# Nanobody interactions with a DUF4387 protein

The target is a DUF4387 domain-containing protein from Aminobacterium.

Target sequence: MKTKNICDLARTVRSKNAGSFMITLEIIFSDRSIYEKVKQSGVVTQEAIARAYDVPTEKVLDFMFFDPGMGIKANIRRSIASGGPSETDVYGCQQYAPLFSLEVPWDE

Starting nanobody, numbered sequentially along the chain: QVQLQESGGGLVQAGGSLRLSCAVSGILSSIALMYWYRQAPGKQRELVAIILRSGRTIYADSAKGRFTISRDNTKNTVYLQMDNLKPEDTAVYYCNAFKQMENYWGQGTQVTVSS

Predicted starting complex, target first:
């Protein structure tokens, strides 16, 4: 079965810090039919995001499809015990790159 | 905890090649993302390449076509093959692992490309 990577289907894949303890993830599409096909595929789930980030499913919060904006959103809780410096997008795609593990079944 | 140790840096003439290695303490196959970064004196650290657990690779424009990232899960090692090296590739090269929302960095290995 052919697949396409989420980064080839989305207009924007991004992340940002939400304070010291969380990151916000967004996958934004520009084409309604592509968005709906990705949504209906069932590939992008709370569990899939947790697996991509190697965290328990409970660390993936506020997972949702935002239909008016053709977007997928989630938050991921960072560990407080690690105490390390807050990471930002200054290192390129470091924080959103795990989303690139998502492959969507795709017939052209 | 993940510990990383880079090796393989050195002095090389322009047009030459080097292969960097990043030894990973622990099980490399359990790590979702491995990165190579570099930092030239006075510049910000910049992304060179990414390799995902799946084997998918992503390259910065400056590395595309000349550099190849790879991983050997049996040796718990990530590699960066650098070909057709140029003086502007001179930098400290860092290996990075992203695991459970945490970043782990090695100490870096110096690559110097002479004209």
């Amino acid at each position: 079965m052919k697949t396409k990577n989420i980064c080839d289907l989305a207009r924007t894949v991004r992340s940002k810090n939400a304070g010291s303890f969380m990151i916000t993830l967004e996958i934004i599409f520009s084409d309604r039919s592509i968005y709906e096909k990705v949504k209906q595929s069932g590939v992008v789930t709370q569990e899939a995001i947790a697996r991509a980030y190697d965290v328990p499913t409970e660390k993936v919060l506020d997972f949702m499809f935002f239909d008016p904006g053709m977007g997928i959103k989630a938050n991921i809780r960072r560990s407080i015990a690690s105490g390390g410096p807050s990471e930002t997008d200054v290192y390129g795609c470091q924080q959103y790159a795990p989303l690139f593990s998502l492959e969507v079944p795709w017939d052209e | 905890q993940v510990q990383l140790q880079e090796s393989g840096g050195g002095l090389v003439q322009a047009g030459g090649s080097l292969r960097l290695s990043c030894a990973v303490s622990g099980i490399l196959s359990s790590i979702a993302l491995m990165y190579w970064y570099r930092q030239a004196p006075g510049k910000q650290r910049e992304l060179v390449a990414i390799i995902l657990r799946s084997g998918r690779t992503i390259y910065a424009d400056s590395a595309k076509g000349r550099f190849t990232i790879s991983r050997d899960n049996t040796k718990n090692t990530v590699y960066l093959q650098m070909d057709n090296l140029k003086p502007e590739d001179t930098a400290v090269y860092y290996c990075n692992a992203f695991k459970q929302m945490e970043n782990y960095w090695g100490q870096g290995t110096q690559v110097t490309v002479s004209s």

All structures and outcomes here are computed, and none rests on a binding measurement.

## CDR1 and CDR2

The first candidate, p.Arg56Asn in CDR2, has lower predicted affinity than the starting design. The binder's Arg56 lies against target Asn5 and forms a salt bridge with Asp8. Asparagine is shorter and uncharged, but the new complex cannot be modelled reliably, so the cause is uncertain.

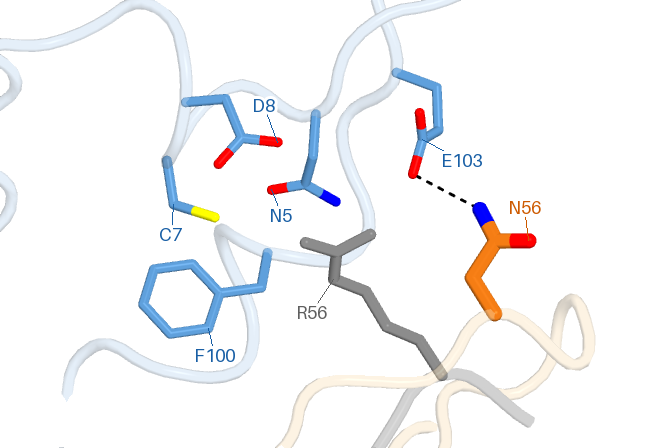
Close-up of p.Arg56Asn near target Asn5, Asp8 and Phe100, with the old side chain gray, the new one orange and target residues blue. In every panel, a dashed line is a polar contact in that particular model; the text counts only contacts that most of the models share.

In CDR1, p.Leu33Trp is expected to reduce affinity. The binder's Leu33 rests on Ala97 and Pro98 in a target helix. No dependable placement emerges with tryptophan, whose rigid rings may need more room than this surface allows.

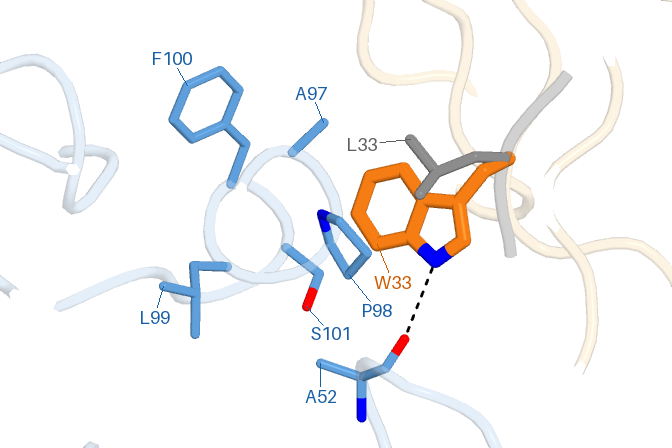
Close-up of p.Leu33Trp with target Ala97, Pro98 and Phe100.

At the same position, p.Leu33Met is predicted to be damaging. Methionine is flexible and hydrophobic, yet it leaves the binding mode unresolved. Its extra length may be hard to accommodate against target Ala97 and Pro98.

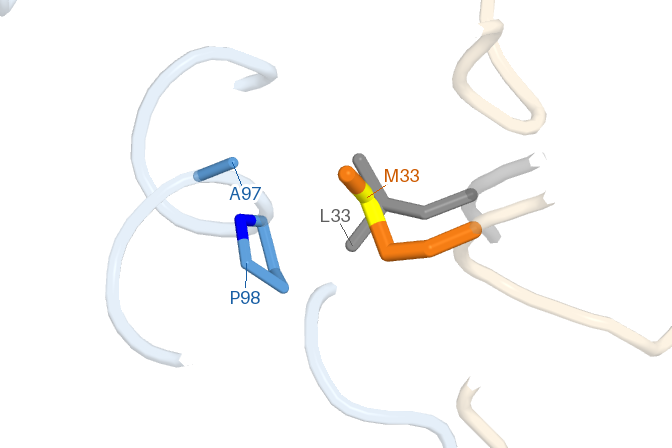
Close-up of p.Leu33Met with target Ala97 and Pro98.

With p.Leu33Ala/p.Leu52Ala, predicted affinity is higher, and this becomes the best design so far. Ala33 only grazes target Ala97. In CDR2, Leu52 covers target Phe100 and Ser101, whereas its replacement sits lightly against Ala97 and Phe100.

Neighboring binder residues gain contacts: Ala32 meets target Pro98, Arg53 forms a salt bridge with target Asp54, and Ser54 hydrogen-bonds to the backbone of target Phe100. Hydrogen bonds from binder Asn96 to target Gln94 and from binder Glu102 to target Ser82 disappear. Smaller side chains may let the loops settle closer to the helix, though neither change can be credited separately.

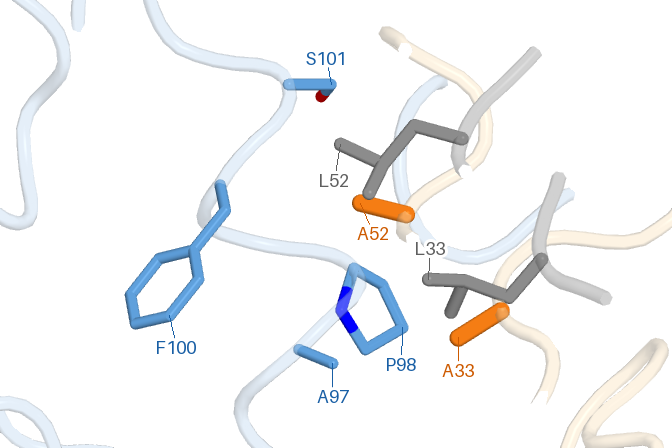
Close-up of p.Leu33Ala/p.Leu52Ala with target Ala97, Pro98, Phe100 and Ser101.

## The CDR2 flank and the CDR3 edge

The candidate p.Ile58Thr/p.Glu102Asp is predicted to be tolerated, without a gain, and is not kept. Binder Ile58 leans on target Phe100, while the more polar threonine only skims Tyr96 and Phe100. In CDR3, Glu102 has marginal contact with target Arg78, Ala81 and Ser82, and aspartate is similarly peripheral beside Ser79 and Ala81. Little seems to depend on this acid's length.

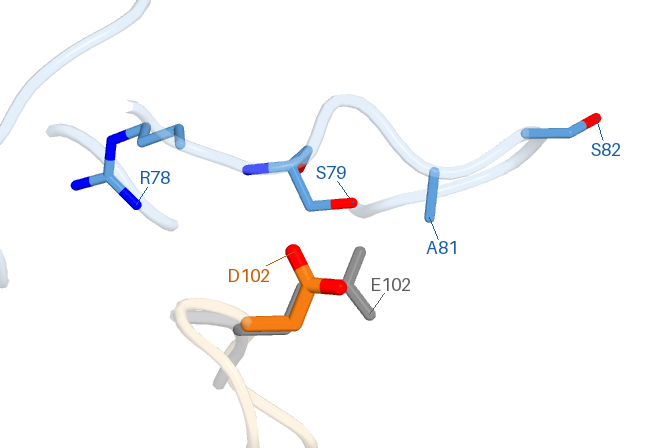
Close-up of p.Glu102Asp with target Arg78, Ser79, Ala81 and Ser82.

Next, p.Arg56Pro is expected to enhance affinity and is carried forward. In the best design so far, binder Arg56 reaches target Asn5, Cys7 and Phe100 and pairs with Asp8. Proline retains only the Phe100 contact, while binder Asn103 gains a hydrogen bond to target Gln95. The salt bridge is therefore dispensable in the model, and its loss is unlikely to explain the asparagine result fully. Proline may steady the loop while offering the aromatic ring a nonpolar surface that asparagine lacks.

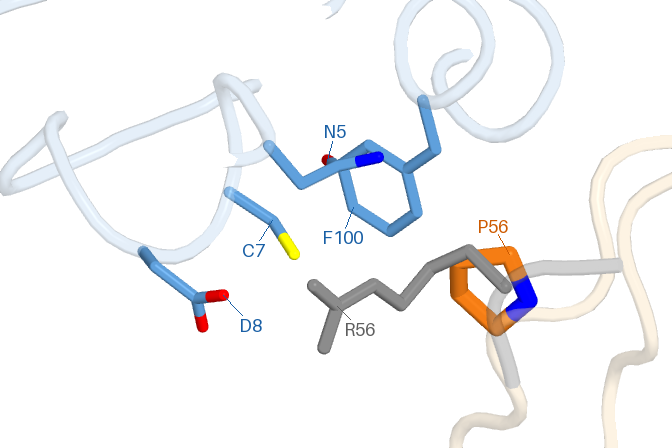
Close-up of p.Arg56Pro with target Asn5, Cys7, Asp8 and Phe100.

## CDR3 and its hydrophobic patch

Predicted affinity is essentially unchanged by p.Phe98Leu/p.Asn103Ser, which is set aside. Binder Phe98 spans target Ile23, Tyr53, Gln95 and Pro98, but leucine reaches only Gln95 and Pro98. Ser103 approaches target Gln95 without the hydrogen bond that asparagine makes. A new contact between framework Trp105 and target Tyr91 may offset these losses.

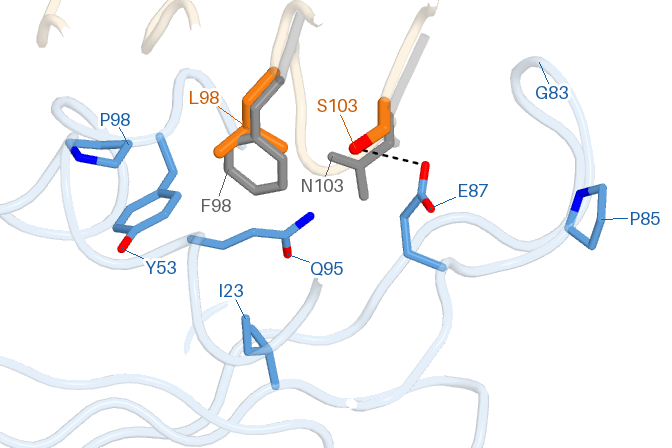
Close-up of p.Phe98Leu/p.Asn103Ser with target Ile23, Tyr53, Gln95 and Pro98.

The change p.Met101Leu is predicted to be neutral and is not adopted. Binder Met101 occupies a patch formed by target Ile23, Tyr53, Ile76 and Arg78, with a backbone hydrogen bond to Arg78. Leucine preserves this arrangement but trades Ile23 for Val55, and binder Trp105 again meets target Tyr91. The two similarly sized side chains appear to fill the patch comparably.

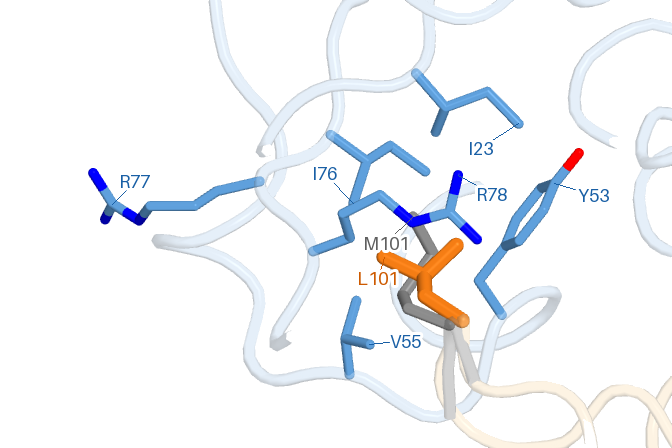
Close-up of p.Met101Leu with target Ile23, Tyr53, Val55, Ile76 and Arg78.

For p.Met101Phe, predicted affinity is much lower. Phenylalanine keeps methionine's contacts and adds target Val55. Elsewhere, binder Arg45 and Trp105 meet target Thr88 and binder Glu102 meets target Ile80, but Asn103 loses its hydrogen bond to target Gln95. The rigid ring may displace the binder, so that broader contact comes with a poorer fit.

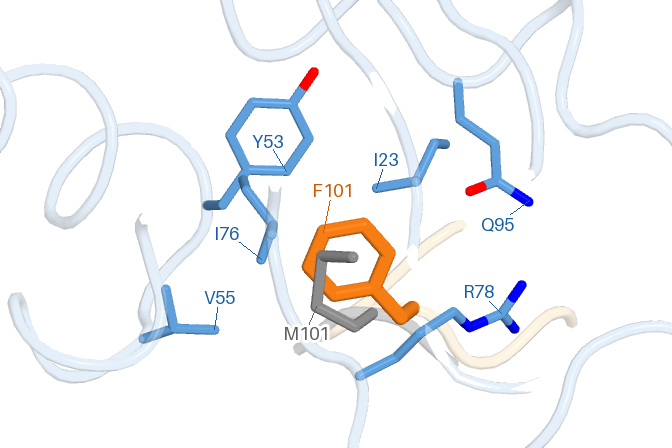
Close-up of p.Met101Phe with target Ile23, Tyr53, Val55, Ile76, Arg78 and Gln95.

## The target helix and neighboring Asp54

In CDR2, p.Ala52Thr/p.Ile58Leu is predicted to be strongly damaging. Threonine extends the binder's contact at position 52 from target Ala97 to Phe100 as well, while Leu58 keeps Phe100 but loses Tyr96.

The effects spread. Binder Ile50, Arg53 and Trp105 gain contacts with target Ala97, the Arg51 backbone and Tyr91, respectively. However, binder Tyr35 and Leu47 no longer rest against target Gln94, and Ser54 loses its hydrogen bond to the target's Phe100 backbone. Added bulk at 52 could disturb the fit along the helix, but the altered branching at 58 may also be responsible.

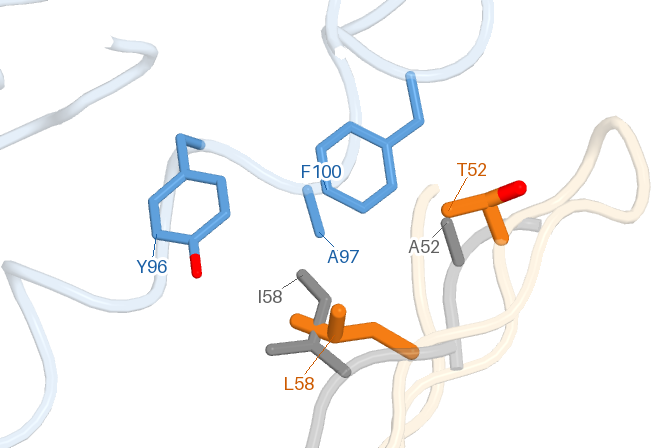
Close-up of p.Ala52Thr/p.Ile58Leu with target Tyr96, Ala97 and Phe100.

The CDR3 change p.Gln100Ile is predicted to be tolerated but brings no advantage, so glutamine stays. Both side chains merely brush target Tyr53 and Asp54, leaving little apparent opportunity to bury a hydrophobic group. Binder Ser54 gains a hydrogen bond to the target's Ser101 backbone, while Asn103 loses its bond to target Gln95.

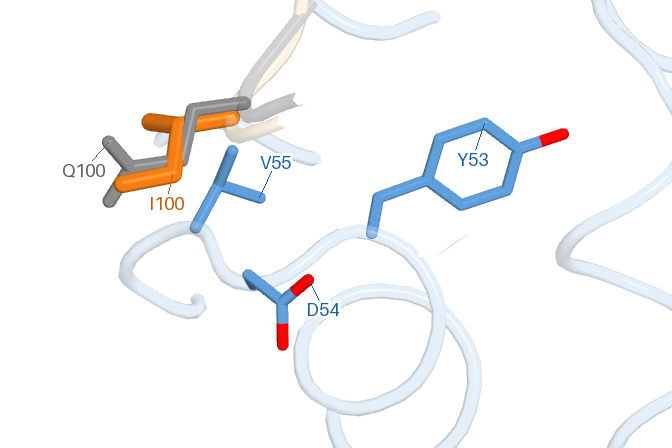
Close-up of p.Gln100Ile with target Tyr53, Asp54 and Val55.

The combination p.Met101Leu/p.Asn103Ser is predicted to be advantageous and becomes the best design so far. Leu101 again exchanges target Ile23 for Val55 and keeps the backbone bond to Arg78. This time Ser103 preserves the hydrogen bond to target Gln95. In the framework, Tyr37 gains a hydrogen bond to target Gln94, and Trp105 meets target Tyr91. Since Leu101 alone is neutral, the gain may come from serine or from the pairing; the earlier serine candidate also lacks the binder's Phe98, so it cannot settle this.

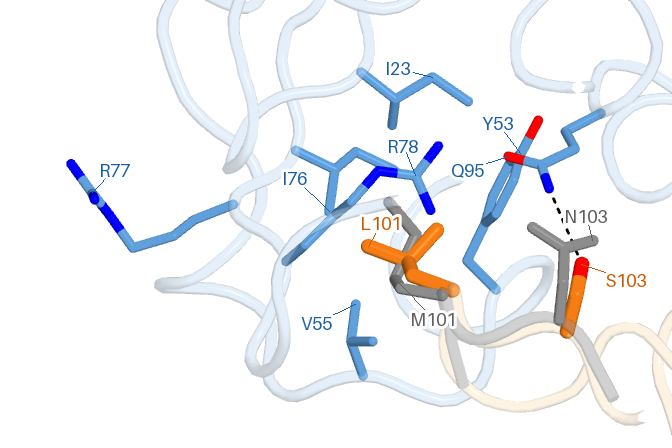
Close-up of p.Met101Leu/p.Asn103Ser with target Tyr53, Val55, Ile76, Arg78 and Gln95.

## Loop contacts around Asp54, Gln94 and Phe100 of the target

The candidate p.Arg53Tyr/p.Pro56Leu is expected to reduce affinity sharply. Binder Arg53 hydrogen-bonds to the backbone of target Arg51 and Ala52 and pairs with Asp54, while Pro56 sits on target Phe100. Tyrosine removes the positive charge, and leucine removes proline's backbone restraint. Either could matter, and the resulting model is too uncertain to show new contacts.

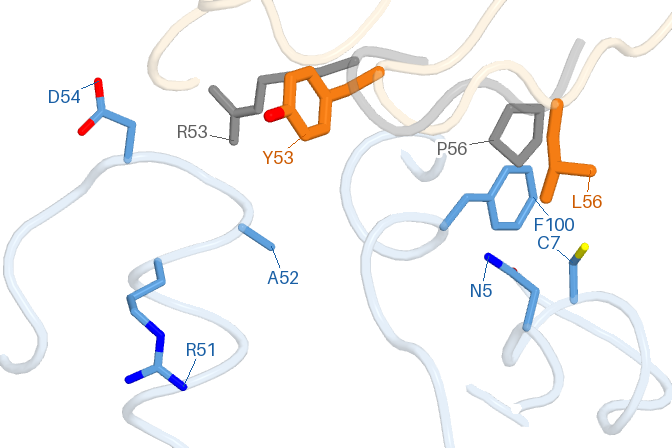
Close-up of p.Arg53Tyr/p.Pro56Leu with target Arg51, Ala52, Asp54 and Phe100.

Predicted affinity is higher with p.Ile58Val, which is retained. Valine gives up isoleucine's contact with target Tyr96 but stays on Phe100, which the binder's Ala52 now also reaches. Binder Tyr37 loses its hydrogen bond to target Gln94. A shorter side chain may let CDR2 nestle closer to Phe100. Threonine has a similar shape but shows no gain in its earlier pairing, which tentatively suggests that nonpolar character matters too.

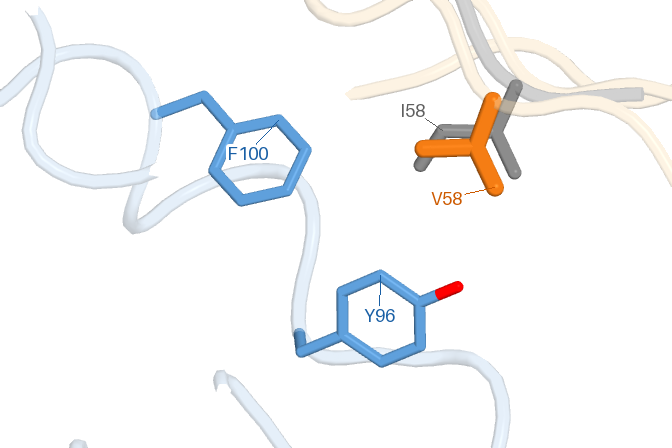
Close-up of p.Ile58Val with target Tyr96 and Phe100.

With p.Pro56Arg/p.Leu101Met, predicted affinity is far lower. Arg56 keeps proline's contacts with target Cys7 and Phe100 and regains Asn5 and the Asp8 salt bridge. Met101 swaps target Val55 for Ile23. Meanwhile, binder Ser54 loses its packing against target Ser101, and binder Gln100 loses both its packing against target Asp54 and its hydrogen bond to that residue's backbone. The earlier single changes point toward the loss of proline as a cause, although Leu101 may matter more alongside Ser103.

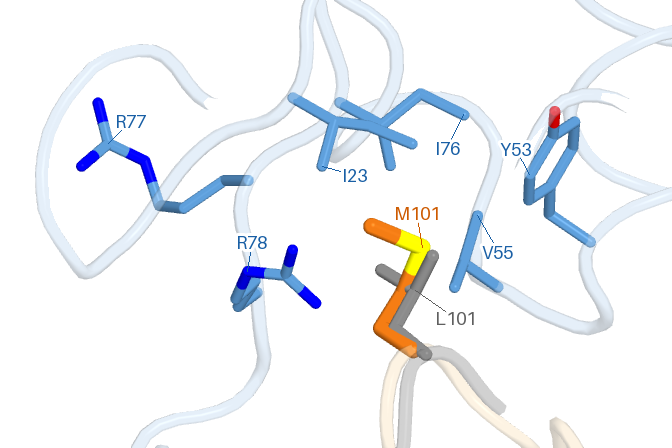
Close-up of p.Leu101Met with target Ile23, Tyr53, Val55, Ile76 and Arg78.

A large drop in affinity is predicted for p.Arg53Tyr/p.Leu101Tyr, and no trustworthy complex is obtained. Binder Arg53 otherwise bonds to the target's Ala52 backbone and pairs with Asp54, while Leu101 fits among target Tyr53, Val55, Ile76 and Arg78. The result is consistent with both a lost charge pair and the poor showing of phenylalanine at 101. Arg53 is never replaced alone, so its importance remains an inference.

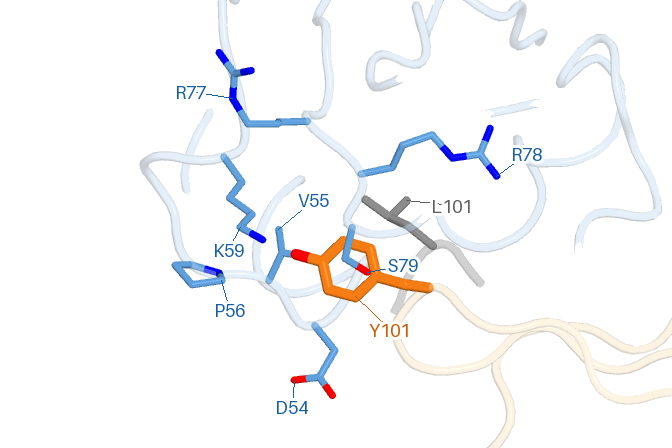
Close-up of p.Leu101Tyr with target Asp54, Val55, Arg77 and Arg78.

The candidate p.Tyr35Phe/p.Phe98Met is predicted to be severely damaging. In CDR1, Tyr35 lies against target Gln94 and hydrogen-bonds to its backbone, which requires the hydroxyl that phenylalanine lacks. Methionine replaces the binder's Phe98 ring over target Tyr53, Gln95 and Pro98. The new arrangement cannot be established with confidence. Leucine at 98 is tolerated in an earlier pairing, making the lost hydroxyl a plausible but unproven cause.

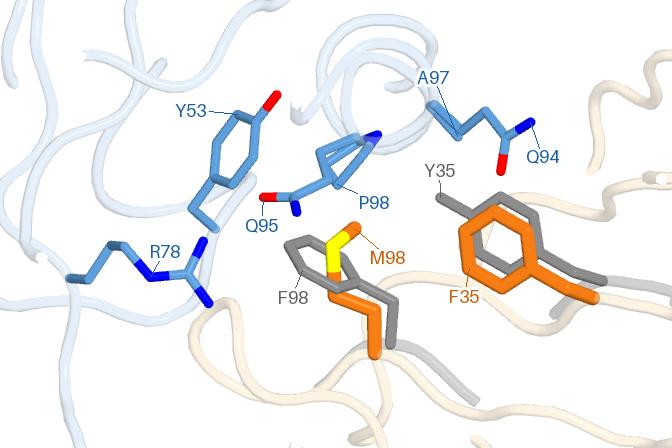
Close-up of p.Tyr35Phe/p.Phe98Met with target Tyr53, Gln94, Gln95 and Pro98.

## The resulting interface

The best design overall carries p.Leu33Ala/p.Leu52Ala/p.Arg56Pro/p.Ile58Val/p.Met101Leu/p.Asn103Ser. Its predicted affinity is much higher than that of the starting nanobody, and its interface is modelled with confidence.

Final sequence: QVQLQESGGGLVQAGGSLRLSCAVSGILSSIAAMYWYRQAPGKQRELVAIIARSGPTVYADSAKGRFTISRDNTKNTVYLQMDNLKPEDTAVYYCNAFKQLESYWGQGTQVTVSS

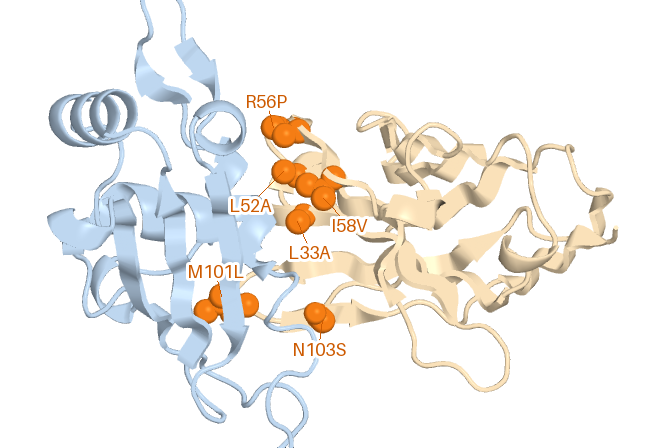
The whole final complex, with the target pale blue, the binder pale orange and side chains that differ from the start as orange spheres.

The predictions favor compact side chains along the target's helical stretch from Gln95 to Ser101: alanine at binder positions 33 and 52, and proline at 56 and valine at 58 against target Phe100. In CDR3, they favor an aliphatic residue at 101 for the patch around target Tyr53, Val55 and Ile76, preferably leucine paired with Ser103. Binder Phe98 covers target Tyr53 and Pro98, while framework Tyr37 and Trp105 flank target Tyr91.

The polar contacts retained in the favored model link binder Tyr35 to the target's Gln94 backbone, Arg53 to target Asp54, Ser54 to the target's Phe100 and Ser101 backbone, and Ser103 to target Gln95. Binder positions 100 and 102 appear more permissive. The predictions argue against long or bulky residues at 33, asparagine at 56 and aromatic rings at 101. On the evidence of paired changes, they also discourage enlarging binder Ala52, removing Arg53 or the Tyr35 hydroxyl, and giving up Pro56 to regain a salt bridge.